Redesigning an antibody against alr1796

The target is the UPF0102 protein alr1796 from Cyanophyceae.

Target sequence (residues written without a prefix): MSHLNIANLGEDFVAQWLQSTGWIILHRQFSCRWGEIDIIAQHTRNNQESILAFVEVKTRSPGNWDDGGRGAITLKKQAKIERTAKIFLAKYPDKAEYICRFDVAIVAYQGISQQDHAAIGEYKFQLQEYIPAAFDCLIY

Starting antibody Fv (heavy chain H: and light chain L:, each numbered sequentially): VH: EVQLVESGGGLVQPGGSLRLSCAASGFTFGDFAMHWVRQAPGKGLEWVAAIVLDDGDTYYADSVKGRFTISADTSKNTAYLQMNSLRAEDTAVYYCSRDGGTGGDDVWGQGTLVTVSS VL: DIQMTQSPSSLSASVGDRVTITCRASQDIEFFLAWYQQKPGKAPKLLIYSASSLQSGVPSRFSGSRSGTDFTLTISSLQPEDFATYYCQQYRSSSGTFGQGTKVEIK

Here is the predicted structure of the unmutated complex.
Amino acid sequence: MSHLNIANLGEDFVAQWLQSTGWIILHRQFSCRWGEIDIIAQHTRNNQESILAFVEVKTRSPGNWDDGGRGAITLKKQAKIERTAKIFLAKYPDKAEYICRFDVAIVAYQGISQQDHAAIGEYKFQLQEYIPAAFDCLIY
Amino acid sequence: EVQLVESGGGLVQPGGSLRLSCAASGFTFGDFAMHWVRQAPGKGLEWVAAIVLDDGDTYYADSVKGRFTISADTSKNTAYLQMNSLRAEDTAVYYCSRDGGTGGDDVWGQGTLVTVSS
Amino acid sequence: DIQMTQSPSSLSASVGDRVTITCRASQDIEFFLAWYQQKPGKAPKLLIYSASSLQSGVPSRFSGSRSGTDFTLTISSLQPEDFATYYCQQYRSSSGTFGQGTKVEIK
């Protein structure tokens, strides 16, 4: 119960949204010594093009809308995501043939509470924006 | 040839300071993380510090936090360990090593001995 | 803090023997484990990364495996040049902790 938090529920919401739009979730909260990636997902389109998306989820309360601008990821955060993606691709080399993409998902929630345990089904999440290719994939 | 060469070790009194250097050659220095790992005489390996060169973040073992500072000069392909307030338990061979992002430290220097005596 | 408990602390074996060295992590470290070989007076040499991936140039008689928080380095047929001390290291956390080492002596 003390392990539930709004950020984790926001990630769950985005993962479910990705699945409902045809994505396969490969990993949740993939982390290494130097960084973390919230969601890793793949998608295959009609012409056999496969996309591997490394997704950062930003969960916002109503009062948190001016948090450094919409979808902005600092250069330091980008570097952490990029090197974590490198480690994922080294672990799973069959995924290196996919088109790599770094995406940002922005979710908002209502029913804001200061209760640490009030996250179970008492909040409504809304995908505010999904930003594909939010920053360049420079892994190779 | 990919190579790391440490220097700057020596004898120092307790409370003194030393600066270690790790000169890198044969690879693109800024693409890696650099580590210092020490080994006290007759003892095992102890991780000391790391610097991740693409974002400049630094990390320290609790035993050295506040006393040691890791840094790098990418224009000289060199990492440094500034060691202040040295203690007898800091006596060790200090290795620098390279972390290539695939896991583990794949290149090591031969080490430089630091002796904190008295 | 993640502690790595390595066993045994030392062993003696003959050329040709199968040798097994174990590391246990105090918490889940996933696959973020490396094995190193260190010969007297030399720097450590990376053998295994990501728990089971063999480093380039390392003989195939070396292998690594994982079962939960237990990690194993195996030398399938010990050679005279394998006299060394072996260390595991977790790199799940920023403070990459080493095991205490296992000294392998060749009879």

All structures and binding outcomes here come from computed models, not from measurements.

The first step pairs H:H35Q with L:R92D. H:H35, in CDR-H1, rests against the target's W34, while L:R92, in CDR-L3, touches and hydrogen-bonds to S31. The modelled interface is likely worse than that of the starting design, which remains the working design. The variant has no reliable placement on the target. Removing a ring beside W34 or reversing the charge beside S31 could be responsible.

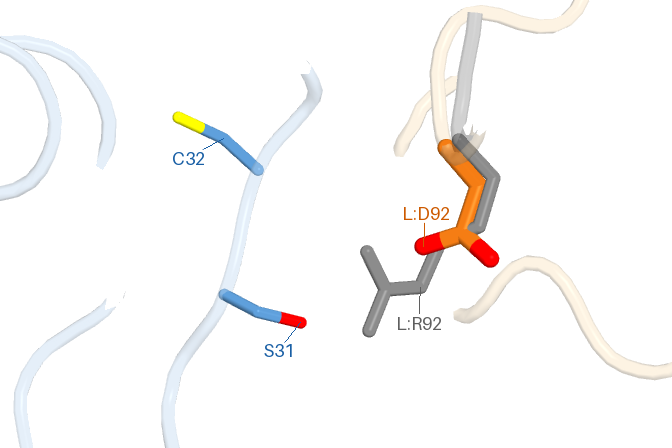
L:R92D beside target S31 and C32, with the old side chain in gray, the new one in orange and target residues in blue. In every panel, a dashed line is a polar contact in that particular model; a bond that most other predictions lack is treated as absent in the text.

Step two makes the replacements H:T102N and L:S94T. H:T102, in CDR-H3, lies against A90, and L:S94 has a backbone hydrogen bond to R33. With these, the binder is predicted to hold the target more firmly, and the variant becomes the working design. L:T94 keeps the hydrogen bond and also reaches W34, perhaps thanks to its extra methyl group. H:N102 only grazes I87 and A90, while H:D55 gains a salt bridge to K80. Neither replacement can be credited alone.

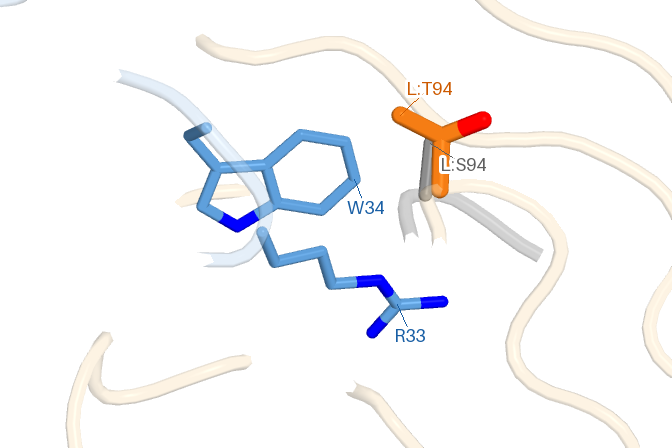
L:S94T with target R33 and W34.

Next come H:G101D, at a glycine that just brushes I87, and L:R92K, at the arginine bonded to S31. The variant shows a predicted loss in affinity and is set aside. H:D101 forms a salt bridge with K86, and L:K92 bonds to the backbone of S31. Several neighbors gain contacts, but H:D55 loses its bridge to K80 and H:D57 stops packing against K76. The contacts do not clearly explain the net loss.

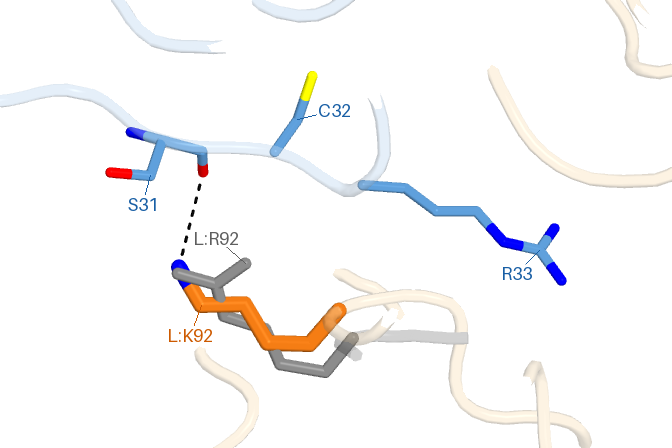
L:R92K with target S31, C32 and R33.

Step four combines H:D54Q, L:F32Y, L:R92E and L:T94Q. H:D54 touches A79 and pairs with R83, L:F32 sits against C32, L:R92 bonds to S31, and L:T94 meets R33 and W34. The binder is now expected to bind far less readily, so all four are dropped. No dependable complex emerges. Neutralizing the partner of R83 is one plausible cost, though three other contact residues change with it.

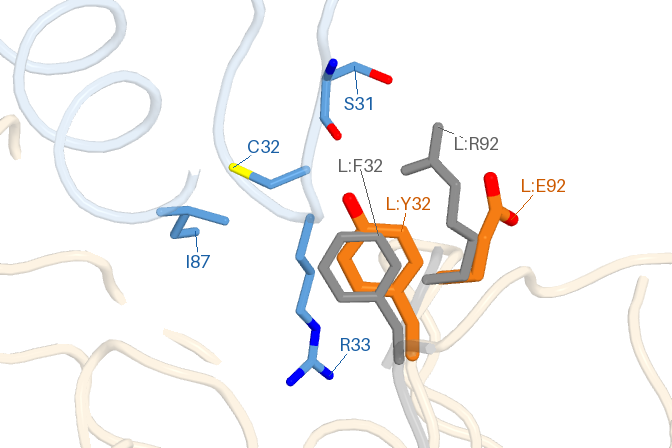
L:F32Y and L:R92E, laid onto the earlier design's pose, with target S31, C32, R33 and I87.

Step five tries H:D57E and L:F31L. H:D57, in CDR-H2, forms salt bridges with K76 and K80, and L:F31, in CDR-L1, lies against K91. This form is predicted to perform far worse than the working design and is discarded. Its position on the target is uncertain. Glutamate preserves the charge but may overshoot the lysines, and leucine lacks the flat ring that can cushion a lysine's hydrocarbon stem.

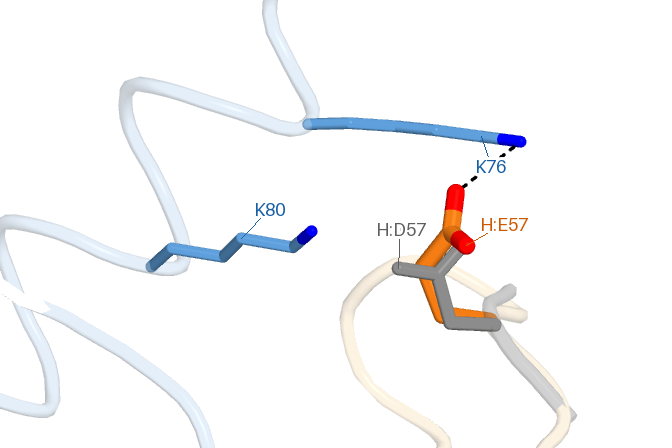
H:D57E with target K76 and K80.

H:V52K and H:Y59D follow, replacing two residues that both press against W34. The modelled interface is likely far worse, and the working design stands. The model finds no convincing fit. Both replacements put charges against a largely nonpolar tryptophan, and the lysine would also sit near the target's positive K80 and R83.

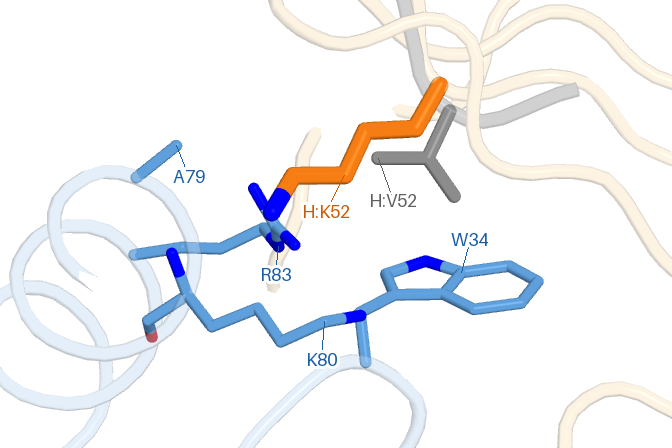
H:V52K, laid onto the earlier design's pose, with target W34, A79, K80 and R83.

Step seven changes the ring against K91 and the hydrogen-bond donor to S31, through L:F31I and L:R92N. The binder is predicted to hold the target far less firmly, and neither is kept. There is no trustworthy pose to inspect. Isoleucine may cover less surface than phenylalanine, and asparagine may be too short to stand in for arginine.

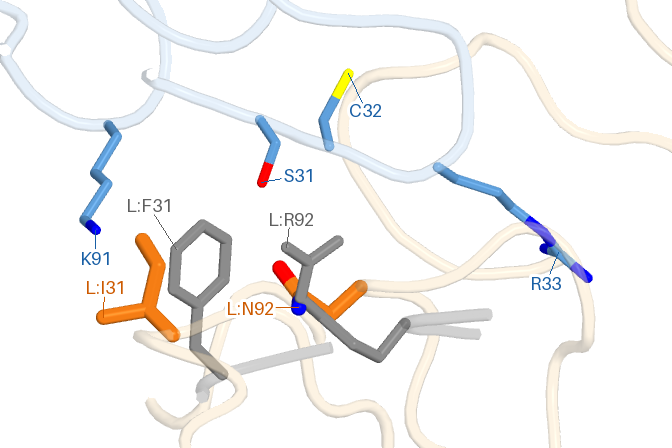
L:R92N and L:F31I with target S31, C32, R33 and K91.

Step eight brings L:F31T, again at the K91 contact, and L:S93L, at a serine whose backbone bonds to R33. The computed result is a large loss in affinity, so the working design is unchanged. The binder cannot be placed with confidence. Threonine gives up most of the ring's surface, and a bulky leucine could disturb the loop that lines up with R33.

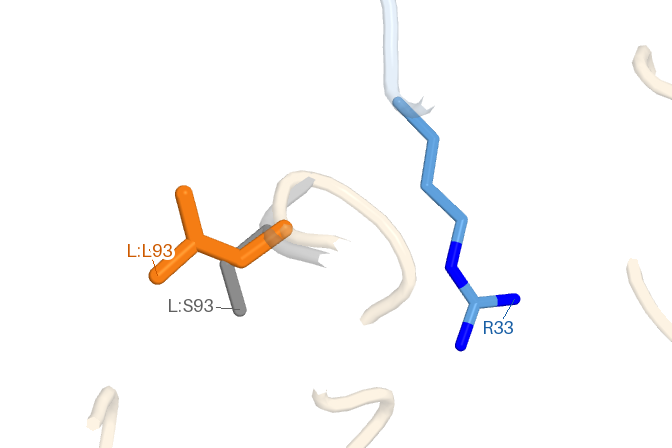
L:S93L, laid onto the earlier design's pose, with target R33.

Step nine pairs H:G101D, at the glycine near I87, with L:F32M, at the ring against C32. The binder is expected to bind more readily, and both replacements enter the working design. H:D101 packs against K86 and forms a salt bridge with it. L:M32 spreads across F30, S31, C32 and I87, and its neighbor L:F31 reaches F30. This outweighs a few lost contacts, including the bridge from H:D55 to K80. Flexible methionine may fit this patch better than a rigid ring. Since H:G101D was also in the losing third step, its bridge alone does not guarantee a gain.

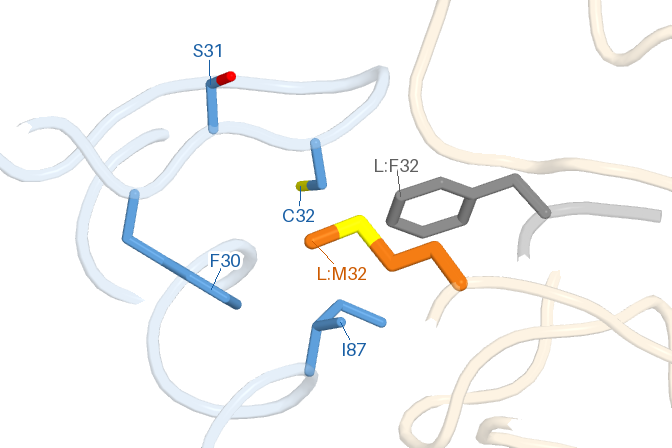
L:F32M with target F30, S31, C32 and I87.

Step ten makes H:G103V, L:Y49L, L:S50P and L:T94I. H:G103 skims I87, the framework residue L:Y49 rests on A90, L:S50 touches K91, and L:T94 packs and bonds with R33. This form is predicted to perform far worse and is left behind. No credible binding arrangement is found. Losing a glycine and adding a proline both restrict the backbone, which could reshape the loops facing the target's helix.

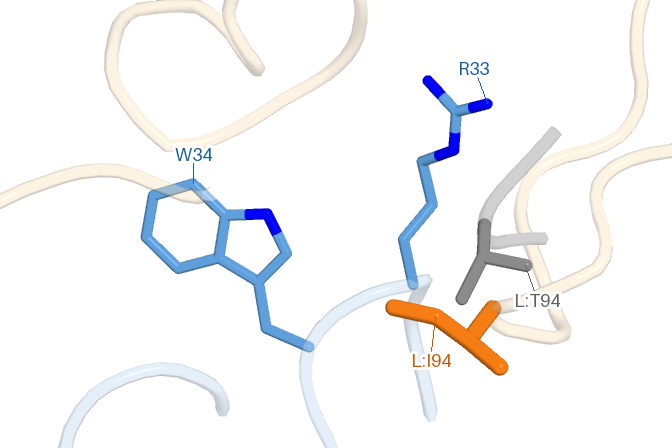
L:T94I with target R33 and W34.

Step eleven tests H:D57P and H:D99T. H:D57 pairs with K76 and K80, while H:D99 pairs with R33 and both touches and hydrogen-bonds to W34. The modelled interface is likely far worse than that of the working design, which is retained. The pose becomes unreliable, plausibly because two acids that answered the target's positive charges disappear together.

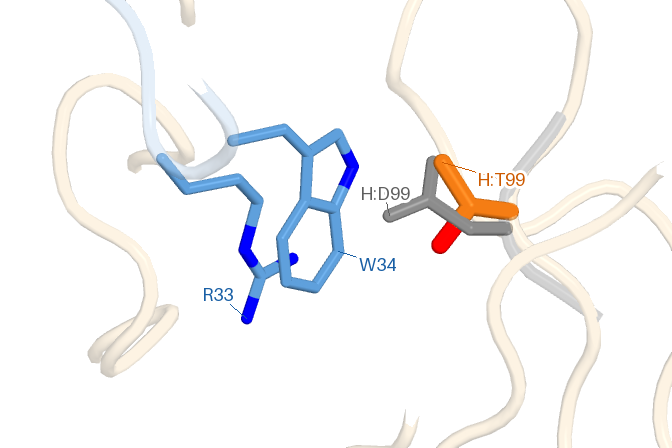
H:D99T, laid onto the earlier design's pose, with target R33 and W34.

In step twelve the replacements are H:V52I, H:D57N, L:S53G and L:R92Y. H:V52 contacts W34 and R83, H:D57 bridges the two lysines, and L:S53 is at the edge of A90. L:R92 now bonds to S31 and, backbone to backbone, to R33. The binder is predicted to hold the target far less firmly, and none is adopted. The complex is again poorly defined. Asparagine mimics aspartate's shape without its charge, and tyrosine may suit the S31 site poorly, but the effects cannot be separated.

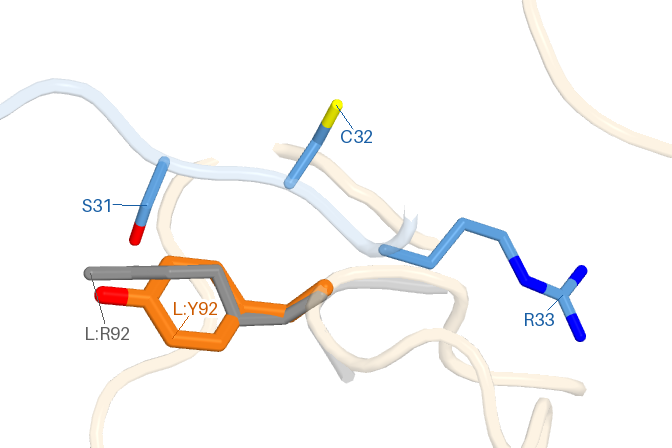
L:R92Y, laid onto the earlier design's pose, with target S31, C32 and R33.

Step thirteen combines H:D55G, L:F31Y, L:Q89F and L:R92L. H:D55 touches K76 and pairs with R83, L:F31 covers F30, I87 and K91, L:Q89 is marginally in contact with R33, and L:R92 bonds to S31 and R33. The variant shows a large predicted loss in affinity and is rejected. With no reliable structure, the reason is a guess: glycine removes a salt bridge, and leucine's side chain cannot hydrogen-bond.

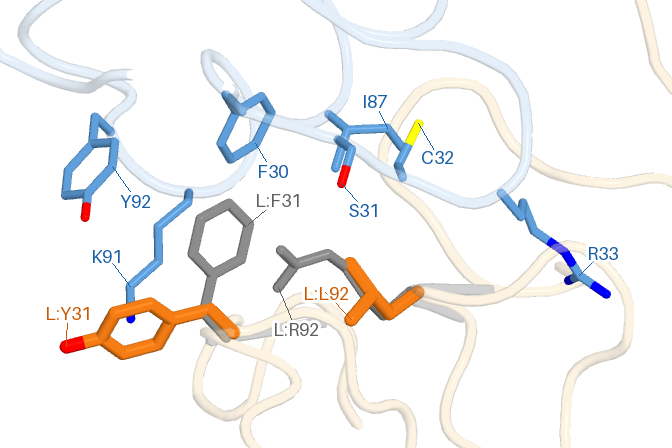
L:F31Y and L:R92L, laid onto the earlier design's pose, with target F30, S31, C32, R33, I87, K91 and Y92.

Step fourteen pairs H:A33G, at an alanine against W34, with L:T94I, at the threonine against R33. The binder is expected to bind less readily, so the working design stays. L:I94 keeps the backbone bond and touches both R33 and W34, but H:G33 only grazes W34 and R83. H:N102 also loses its packing on A90, and L:M32 and L:Y91 lose theirs on I87. Removing the methyl group beside W34 may loosen the fit, although the isoleucine could contribute.

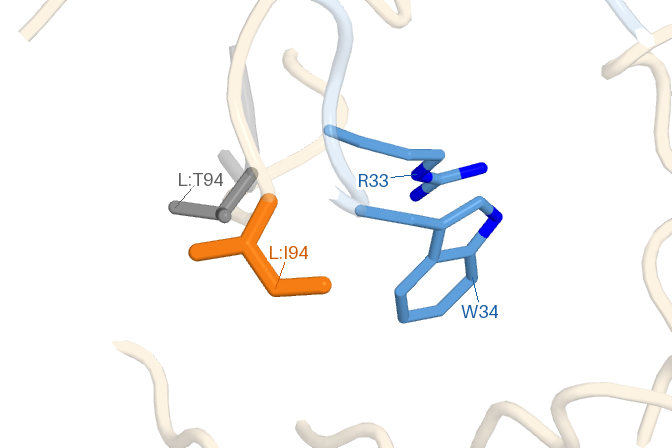
L:T94I with target R33 and W34.

Step fifteen makes H:V52P, at the valine against W34 and R83, and H:N102S, at the asparagine against A90. This form is predicted to perform better and becomes the working design. H:P52 keeps both contacts, while H:S102 only brushes I87 and A90. Nearby, H:D55 regains its bridge to K80, H:D57 packs on K76, and H:Y59 hydrogen-bonds to K80. In exchange, H:D99 loses its hydrogen bond to W34 and H:D101 its bridge to K86. Proline may hold CDR-H2 in a shape that suits the lysines, though it is not tested alone.

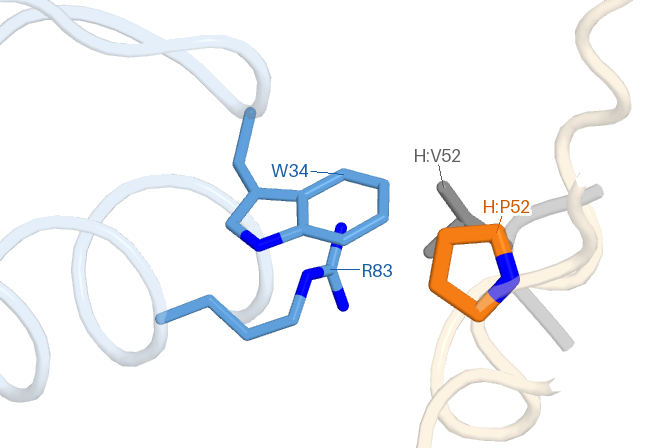
H:V52P with target W34 and R83.

Step sixteen brings H:A33V, H:D99E, L:S52D and L:R92K. H:A33 touches W34, H:D99 pairs with R33, L:S52 lies just within reach of K91, and L:R92 bonds to S31 and R33. The modelled interface is likely better, and all four are carried forward. H:V33 stays against W34, and the longer H:E99 keeps the R33 bridge while packing on and hydrogen-bonding to W34. L:D52 adds a bridge to K91, and L:K92 preserves the arginine's hydrogen bonds. H:D101 recovers its bridge to K86, while L:E30 loses a hydrogen bond to the target's H27 and L:Y91 one to R33. Better charge pairing is a plausible source of the gain, but no single replacement is isolated.

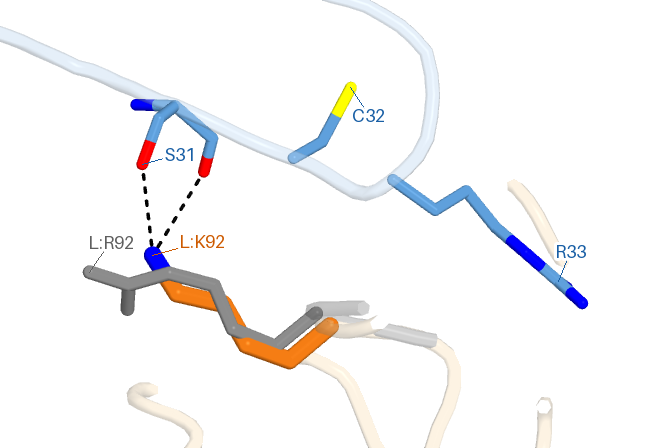
L:R92K with target S31, C32 and R33.

This last variant is the best overall, with a confidently modelled interface and far better predicted binding than the start. It carries H:A33V, H:V52P, H:D99E, H:G101D, H:T102S, L:F32M, L:S52D, L:R92K and L:S94T.

Final sequence: VH: EVQLVESGGGLVQPGGSLRLSCAASGFTFGDFVMHWVRQAPGKGLEWVAAIPLDDGDTYYADSVKGRFTISADTSKNTAYLQMNSLRAEDTAVYYCSREGDSGGDDVWGQGTLVTVSS VL: DIQMTQSPSSLSASVGDRVTITCRASQDIEFMLAWYQQKPGKAPKLLIYSADSLQSGVPSRFSGSRSGTDFTLTISSLQPEDFATYYCQQYKSTSGTFGQGTKVEIK

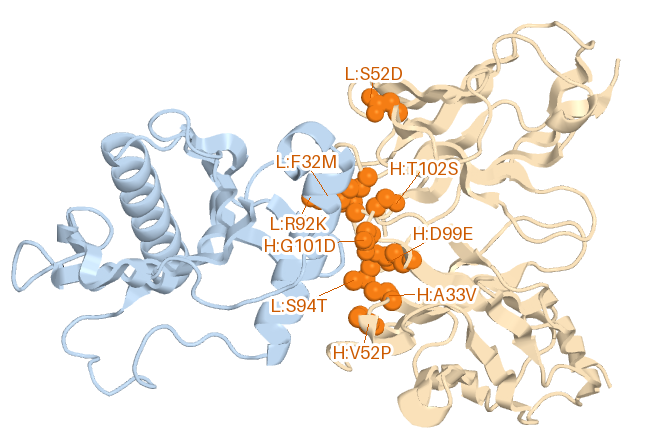
The whole final complex, with the target in pale blue, the binder in pale orange and side chains that differ from the start as orange spheres.

For this target, the predictions favor acids facing its many positive residues. Aspartates at H:54, H:55 and H:57 meet K76, K80 and R83, while H:E99 meets R33, H:D101 meets K86 and L:D52 meets K91. W34 is best surrounded by the nonpolar and ring side chains of H:V33, H:H35, H:A50, H:P52 and H:Y59. On the light chain, the models favor phenylalanine at L:31 and methionine at L:32 over the patch around F30, C32 and I87. They also favor a long, positive hydrogen-bond donor at L:92 for S31, followed by small residues at L:93 and L:94 whose backbones bond to R33.

The predictions argue against removing the CDR-H2 acids, altering H:D57 even to glutamate, stripping or charging the nonpolar packing around W34, replacing L:F31, or putting anything but arginine or lysine at L:92. Every step changes several residues at once, so these warnings reflect patterns across combinations, not proven effects of single replacements.